Researcher: The target is a cyclophilin-like fold protein from Vibrio.

Target sequence: MRQAYRFNQWVRCVLVSGVWMFPCIVNAEVNSAGLEENMVKIRFIFDDCSVSGTLKSSASTDDFVRQLPLTLDLQDYANTEKIAYLPNKLTREGAPSGTQSKAGDISYYAPWGNLVIFYKDFGYASGLIKLGQIDDGIHCFISKETNSVTIEKVN

Starting minibinder: MTFEERQLKLRYEFGDRLDENEDDEEKRAEILEEFSQEVLKLAEEYKDDPEKQKQIVRLFKLPEKNAQ

This is the structural model for those sequences.
């Protein structure tokens, strides 16, 4: 029995001439399994306050997580949200054209390239990609106009 | 229109225009120039309010281009 190997997983057909064996590679590993839905825990660390959040795994979220840890200056915008530009844009691969935003959402606004945390309901925006939500501690975002925050993945 | 509504309108309407012109560098530059002019108008409107002036100045900063 010819075993399927990682690099040469061919379906082998035996040729009439014995020395004319072609390696058959049956290495169509299921690439769809690489996109299992997983949750990623993160935290936002302020001077005297800590916030936990959960992200849904996606291509956009993976791009965000790869940039962590980040230290950002979150700025208040319109008494509705905290924003900061990311050092690198996130991919929009597989993301919907827009989404509805609600208080507690952790999102990315692609047209400007900023991370956004909503602490009030806002509504639908094209180019808005939800990454996850705040689990606890949302009040830490609201107490100041501008907060330096360190964002890190929770192991 | 409240200050909050002005900020949201400015960000998300210009965001839509930028998104509609993702591949047009020349048009995006024009849109960003218009954005800057609208921010300056807003700053003049609130020139006697130091706290709102600080918020408006932050709106004027454009995303820094990442070299890496």

All structures and binding effects here are computed, not measured.

The first trial makes L18F and L59H in the binder. L18 rests on target W112, and L59 on target Y77. What happens?

Modeller: The modelled interaction hardly changes. The pose shifts, but F18 keeps W112, while H59 keeps Y77 and hydrogen-bonds to the target's D76 backbone. Losses elsewhere may offset that bond. The starting design remains the template.

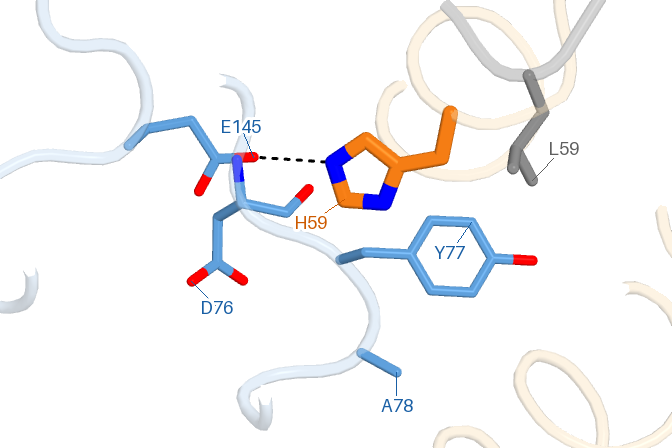
L59H near target D76 and Y77, with the old side chain gray, the new one orange and target residues blue. Here and below, any dashes link polar atoms that lie close in one sampled model; some don't hold up in repeat predictions, and the text doesn't count them.

Researcher: What about D16Y? In helix 1, D16 only grazes target Y109 and S126.

Modeller: It is computed to be neutral and is not kept. Y16 packs on target S126 and G127 and makes a backbone hydrogen bond with Y109. However, binder E4 and R11 lose hydrogen bonds as the pose moves, perhaps cancelling the gain.

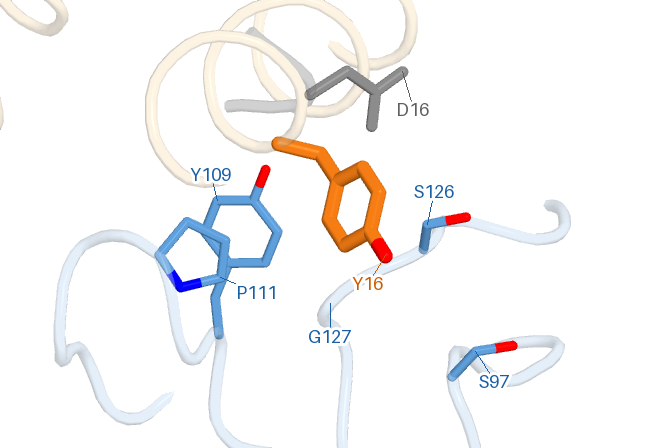
D16Y beside target Y109, S126 and G127.

Researcher: Next come E4H and L18Q. E4 touches target A78 and hydrogen-bonds to N79, while L18 lies against W112.

Modeller: The pair underperforms in silico. H4 preserves both contacts, but Q18 scarcely reaches W112. Losing nonpolar cover on that ring may be the cost, though neither mutation is isolated.

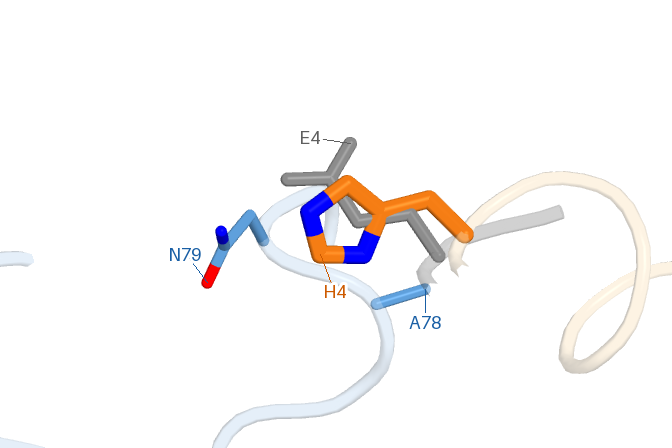
E4H near target A78 and N79.

Researcher: And R11I? Binder R11 packs on target Y77 and W112, and hydrogen-bonds to N114 and, through backbone, to W112.

Modeller: This is expected to be a much weaker binder, and no reliable pose emerges. Short, branched isoleucine probably cannot replace a long chain with a charged tip.

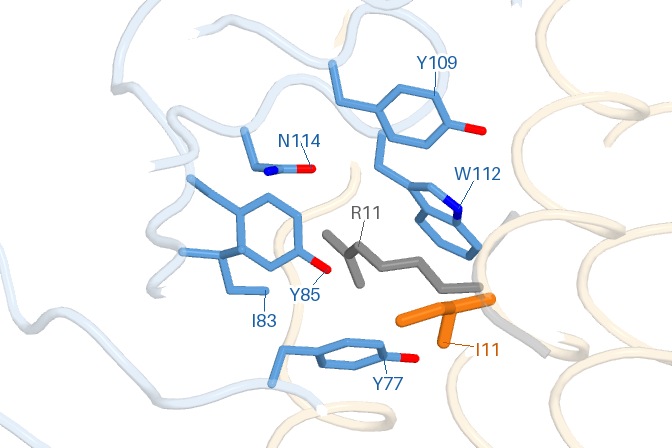
R11I laid onto the earlier pose, near target Y77, W112 and N114.

Researcher: Suppose E5Q accompanies D16Y. Binder E5 has no consistent contact, and D16 skims target Y109 and S126.

Modeller: The modelled interaction gets stronger, and this becomes the template. Y16 makes the same contacts as before, Q5 brushes target F122, and binder Y12 gains target L128 in a shifted pose. Since D16Y alone is neutral, removing the charge at position 5 seems to matter, at least alongside Y16.

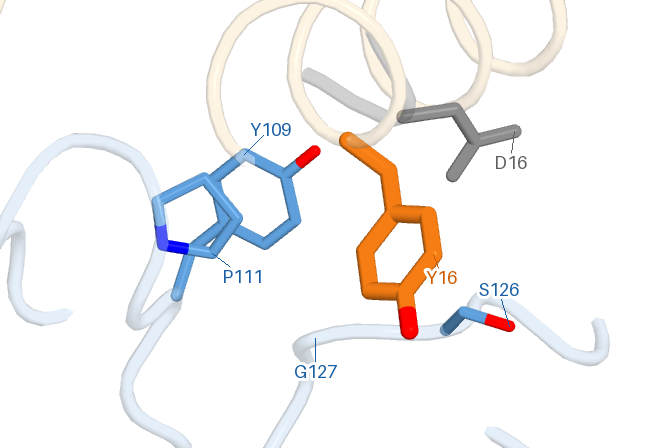
D16Y with target Y109, P111, S126 and G127.

Researcher: How do D19S and L62N fare? D19 forms a salt bridge with target R92 and packs on P111. L62, in helix 3, now barely meets target W112.

Modeller: They perform about as well as the template in silico, so it stays. S19 retains P111 without the bridge, and N62 grazes target Y85. The bridge appears dispensable, perhaps because water competes for those charges.

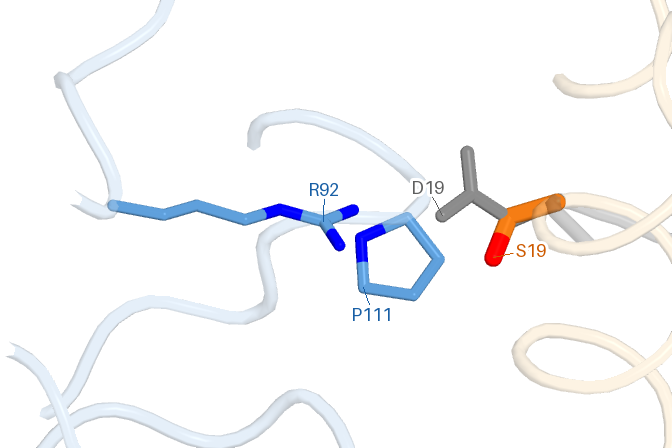
D19S next to target R92 and P111.

Researcher: Now Q5P with R11A. Q5 lightly touches target F122, and R11 lies against target Y77 and W112.

Modeller: That combination is computed to be strongly unfavorable. P5 skims target A78. A11 keeps Y77 and has a backbone hydrogen bond with W112, but no longer packs on it, and binder R58 loses its contacts. Proline may disturb helix 1, and alanine may be too short, so either could be responsible.

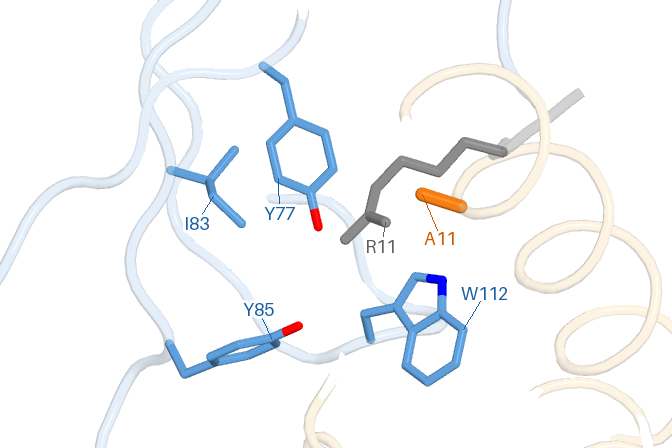
R11A near target Y77 and W112.

Researcher: What does L8V do? In helix 1, L8 nestles against target A78, T80, E81 and F122.

Modeller: It underperforms in silico. V8 reaches only F122, the pose moves, and binder Y12 loses target E81 and L128. Leucine's extra length probably fills this patch and helps seat the helix.

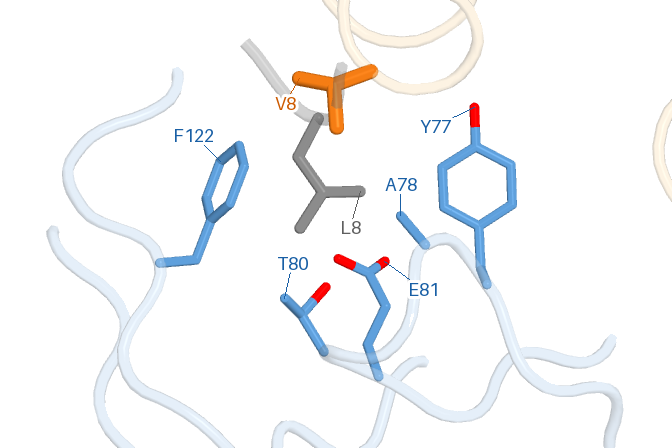
L8V among target A78, T80, E81 and F122.

Researcher: Then D19Y, replacing the binder aspartate that pairs with target R92 and touches P111?

Modeller: Predicted binding is essentially unchanged, as is the template. Y19 hydrogen-bonds to R92 and packs on R92, A110 and P111. The added contact brings no evident benefit, so this position looks tolerant.

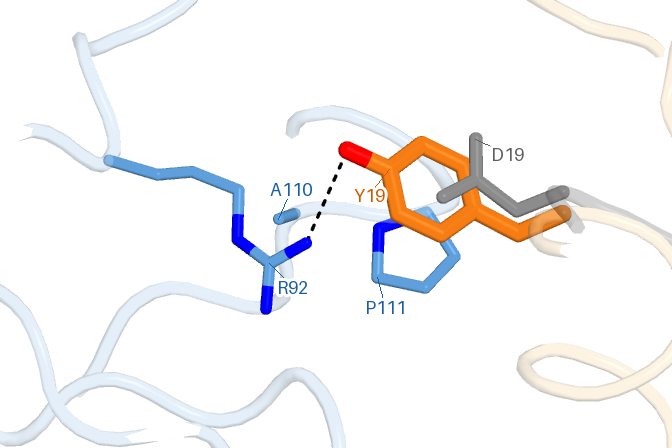
D19Y with target R92, A110 and P111.

Researcher: The next trial combines Q7D and R58Q. Q7 touches target A78, while R58, in helix 3, packs on target Y77 and hydrogen-bonds to the D76 backbone.

Modeller: The result is expected to be a stronger binder, and both mutations enter the template. D7 hydrogen-bonds to Y77 and packs against it, Q58 stays on that ring, and binder L8 joins them. Binder Y12 also gains target F118. Enclosing Y77 from both helices plausibly helps, but the credit cannot be divided.

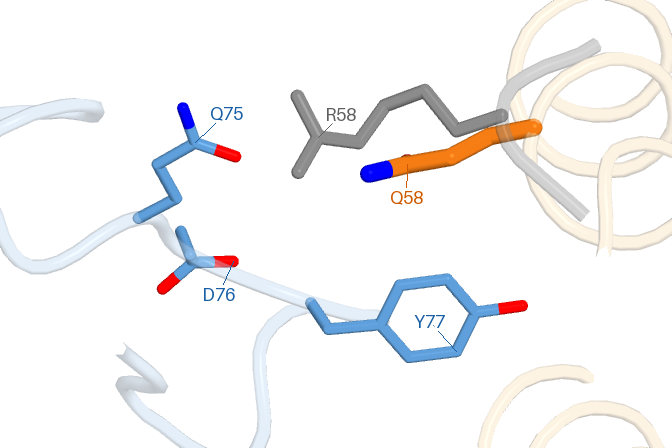
R58Q beside target D76 and Y77.

Researcher: What about E4L and L8Q? E4 rests on target A78, and L8 on Y77, A78, T80 and F122.

Modeller: The modelled interaction gets much weaker. L4 has no lasting contact, Q8 only skims the patch, and binder Y12 loses target F118 and L128 as the pose shifts. A polar amide probably suits leucine's site poorly, although E4L may contribute.

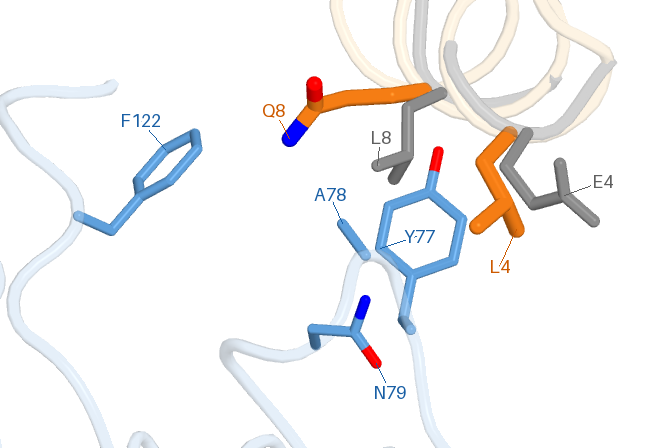
L8Q and E4L near target Y77, A78 and F122, with the old binder laid onto the new pose.

Researcher: And Q58G, at the binder glutamine lying against target Y77?

Modeller: It underperforms badly in silico. G58 makes no steady contact, and binder D7 and L8 lose Y77 too. A side chain here seems to support the whole cluster, and glycine may also loosen helix 3.

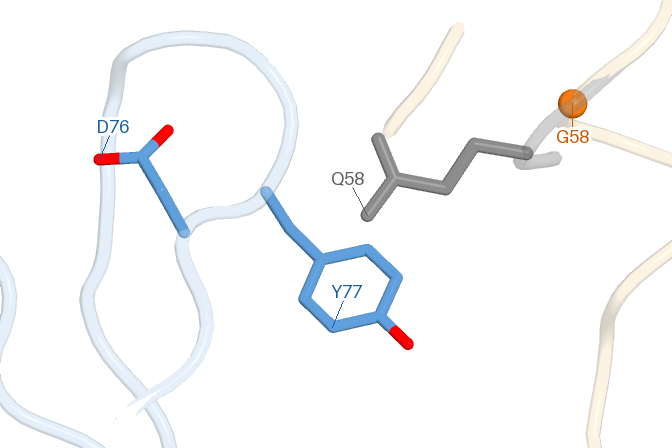
Q58G near target D76 and Y77.

Researcher: Now Y12T with L59F. Y12 hydrogen-bonds to target E81, has a backbone hydrogen bond with Y109, and packs on Y109, F118, F122, A125 and L128. L59 hardly touches target Y77.

Modeller: These are computed to be highly unfavorable, leaving no dependable pose. Threonine is likely too small for the aromatic and aliphatic pocket that tyrosine fills, though L59F cannot be excluded as a cause.

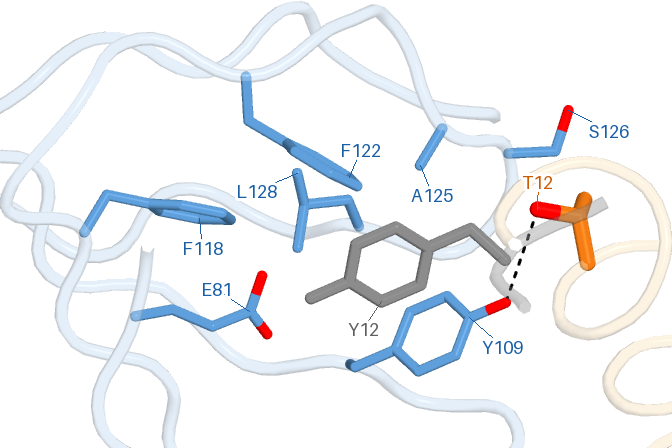
Y12T among target E81, Y109, F118, F122 and L128.

Researcher: How about R11K? The binder's arginine still packs on target Y77 and W112.

Modeller: Lysine outperforms it in silico and is carried into the template. K11 keeps both rings and adds a salt bridge with target E81, while binder L62 gains Y77 and N66 gains W112. Its long chain likely preserves the packing, with a compact charged tip better placed for E81.

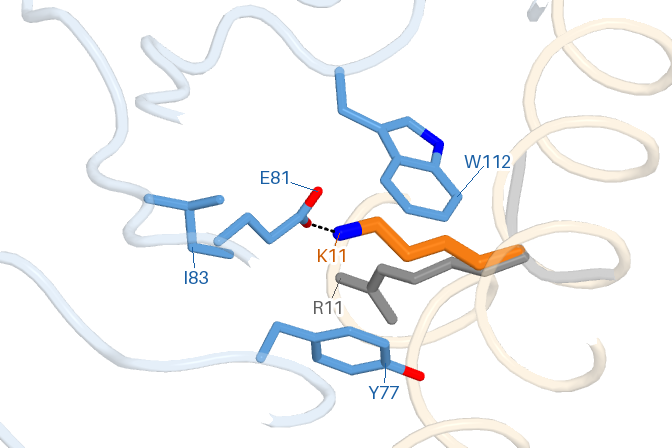
R11K with target Y77, E81 and W112.

Researcher: Next is L59I, where the binder's leucine only brushes target Y77.

Modeller: The modelled interaction gets weaker. I59 brushes Y77 just the same, so its own contacts do not explain this. Binder Q58 stops packing on Y77, and N66 on target Y85, hinting that branching near the backbone disturbs helix 3.

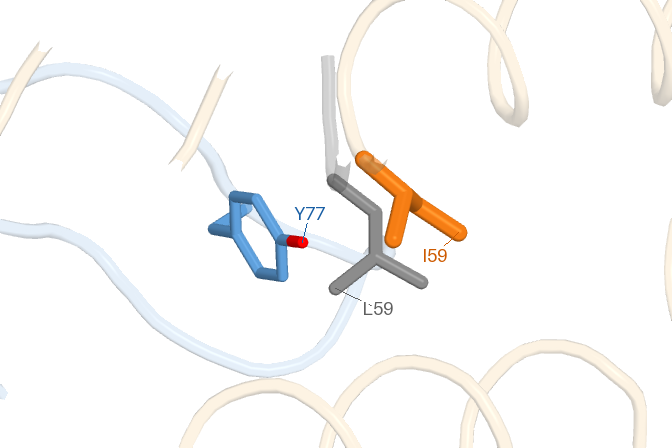
L59I beside target Y77.

Researcher: What follows from D7Y and K11R? D7 hydrogen-bonds to and packs on target Y77. K11 lies on Y77 and W112 and pairs with E81.

Modeller: A far weaker binder is expected. Y7 barely meets Y77, and R11 hydrogen-bonds to it and keeps W112 but lacks the E81 bridge. The pose shifts, and binder Q58 loses Y77. Reversing the lysine gain probably explains part of this, and a bulky ring at position 7 may add to it.

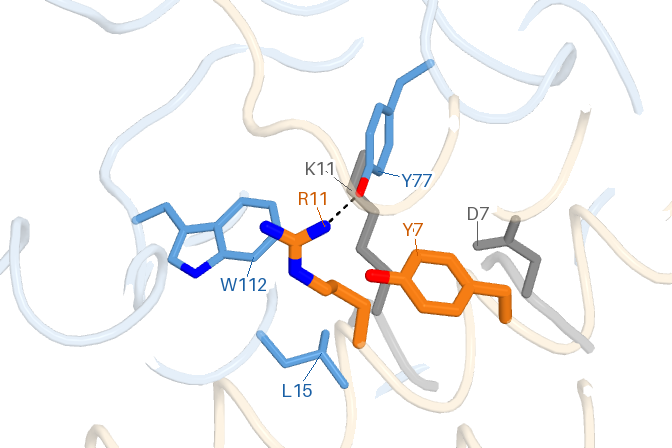
K11R and D7Y near target Y77 and W112, with the old binder laid onto the new pose.

Researcher: Consider E4D with K9Q. Binder E4 sits on target A78, and K9 on target F122.

Modeller: Together they are computed to be unfavorable. D4 keeps A78 and adds a hydrogen bond to target N79, and Q9 still touches F122. Binder Q58 and N66 lose some packing, but the mutated residues' contacts offer no clear explanation.

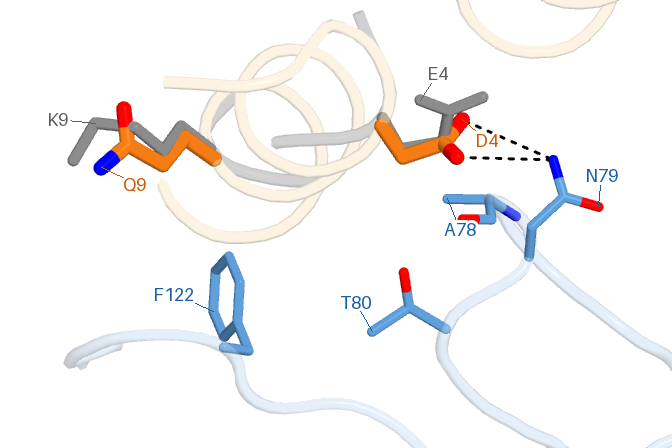
E4D and K9Q with target A78, N79 and F122.

Researcher: And E4D alone, changing only the glutamate against target A78?

Modeller: The modelled interaction stays about level, and the template stands. D4 again touches A78 and hydrogen-bonds to N79. That points to K9Q, alone or in combination, as the cost in the previous trial.

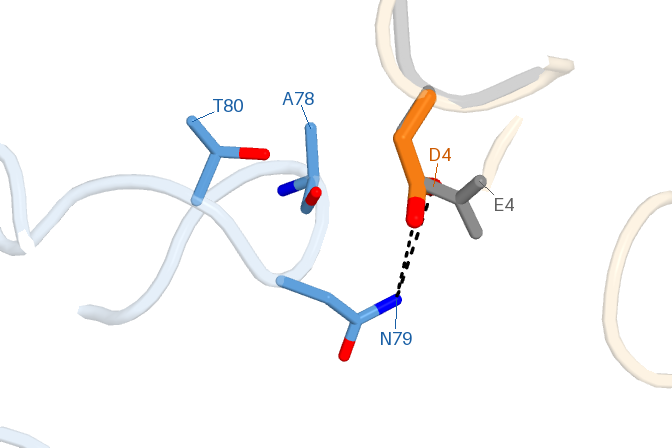
E4D near target A78, N79 and T80.

Researcher: What about E4K with K65Q? E4 packs on target A78, while K65, in helix 3, grazes target Y85.

Modeller: They underperform by a wide margin in silico. Q65 packs on Y85, and K4 hydrogen-bonds to target T80 but sits close to target K120. Binder L8 loses T80, and Y12 loses target F118 and L128. Repulsion between the lysines may unseat helix 1, though neither mutation is isolated.

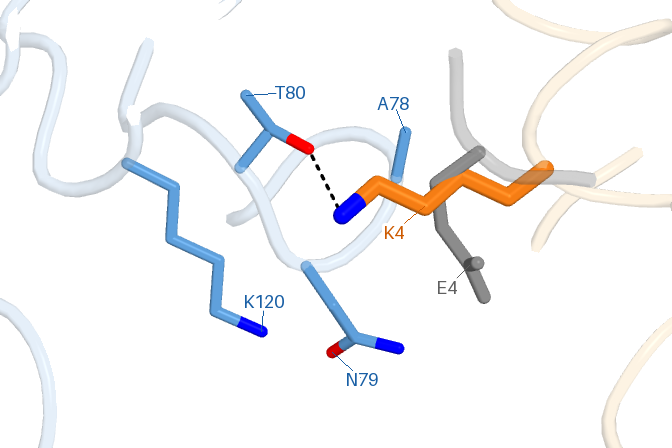
E4K near target A78, T80 and K120.

Researcher: Which design comes out best overall?

Modeller: The template carrying E5Q, Q7D, R11K, D16Y and R58Q. It is expected to be a much stronger binder than the start, and its interface is predicted with confidence.

Final sequence: MTFEQRDLKLKYEFGYRLDENEDDEEKRAEILEEFSQEVLKLAEEYKDDPEKQKQIVQLFKLPEKNAQ

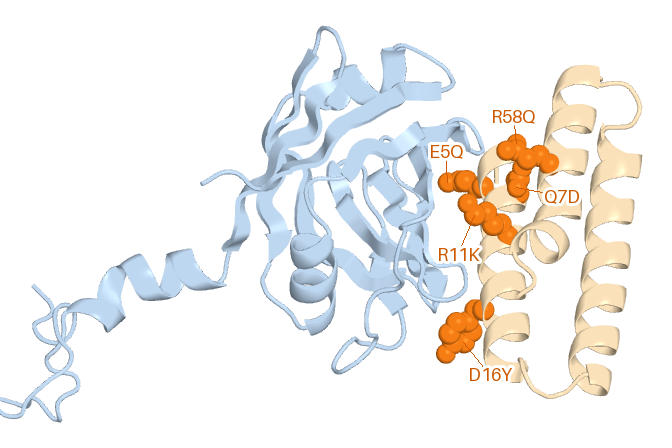
The final complex, with the target pale blue, the binder pale orange and side chains that differ from the start as orange spheres.

Researcher: So what does this target want from a binder?

Modeller: The predictions favor an interface carried mainly by helix 1. They favor leucine at binder position 8, against target A78 and F122, and tyrosine at 12, filling the pocket of Y109, F118, F122 and L128. At 11 they prefer lysine, long enough to lie on target Y77 and W112 and charged to pair with E81. Binder D7 and Q58 are favored together around Y77, as is Q5 paired with Y16, which covers target S126 and G127. Position 19 is tolerant, position 4 accepts either acid, and K9 and L59 are best retained.

The predictions argue against shortening the side chain at 8, isoleucine at 11 or 59, and glycine at 58. Less certainly, because these come from paired mutations, they disfavor a small residue at 12, a polar one at 8, a bulky one at 7, proline at 5, and a positive charge at 4 near target K120.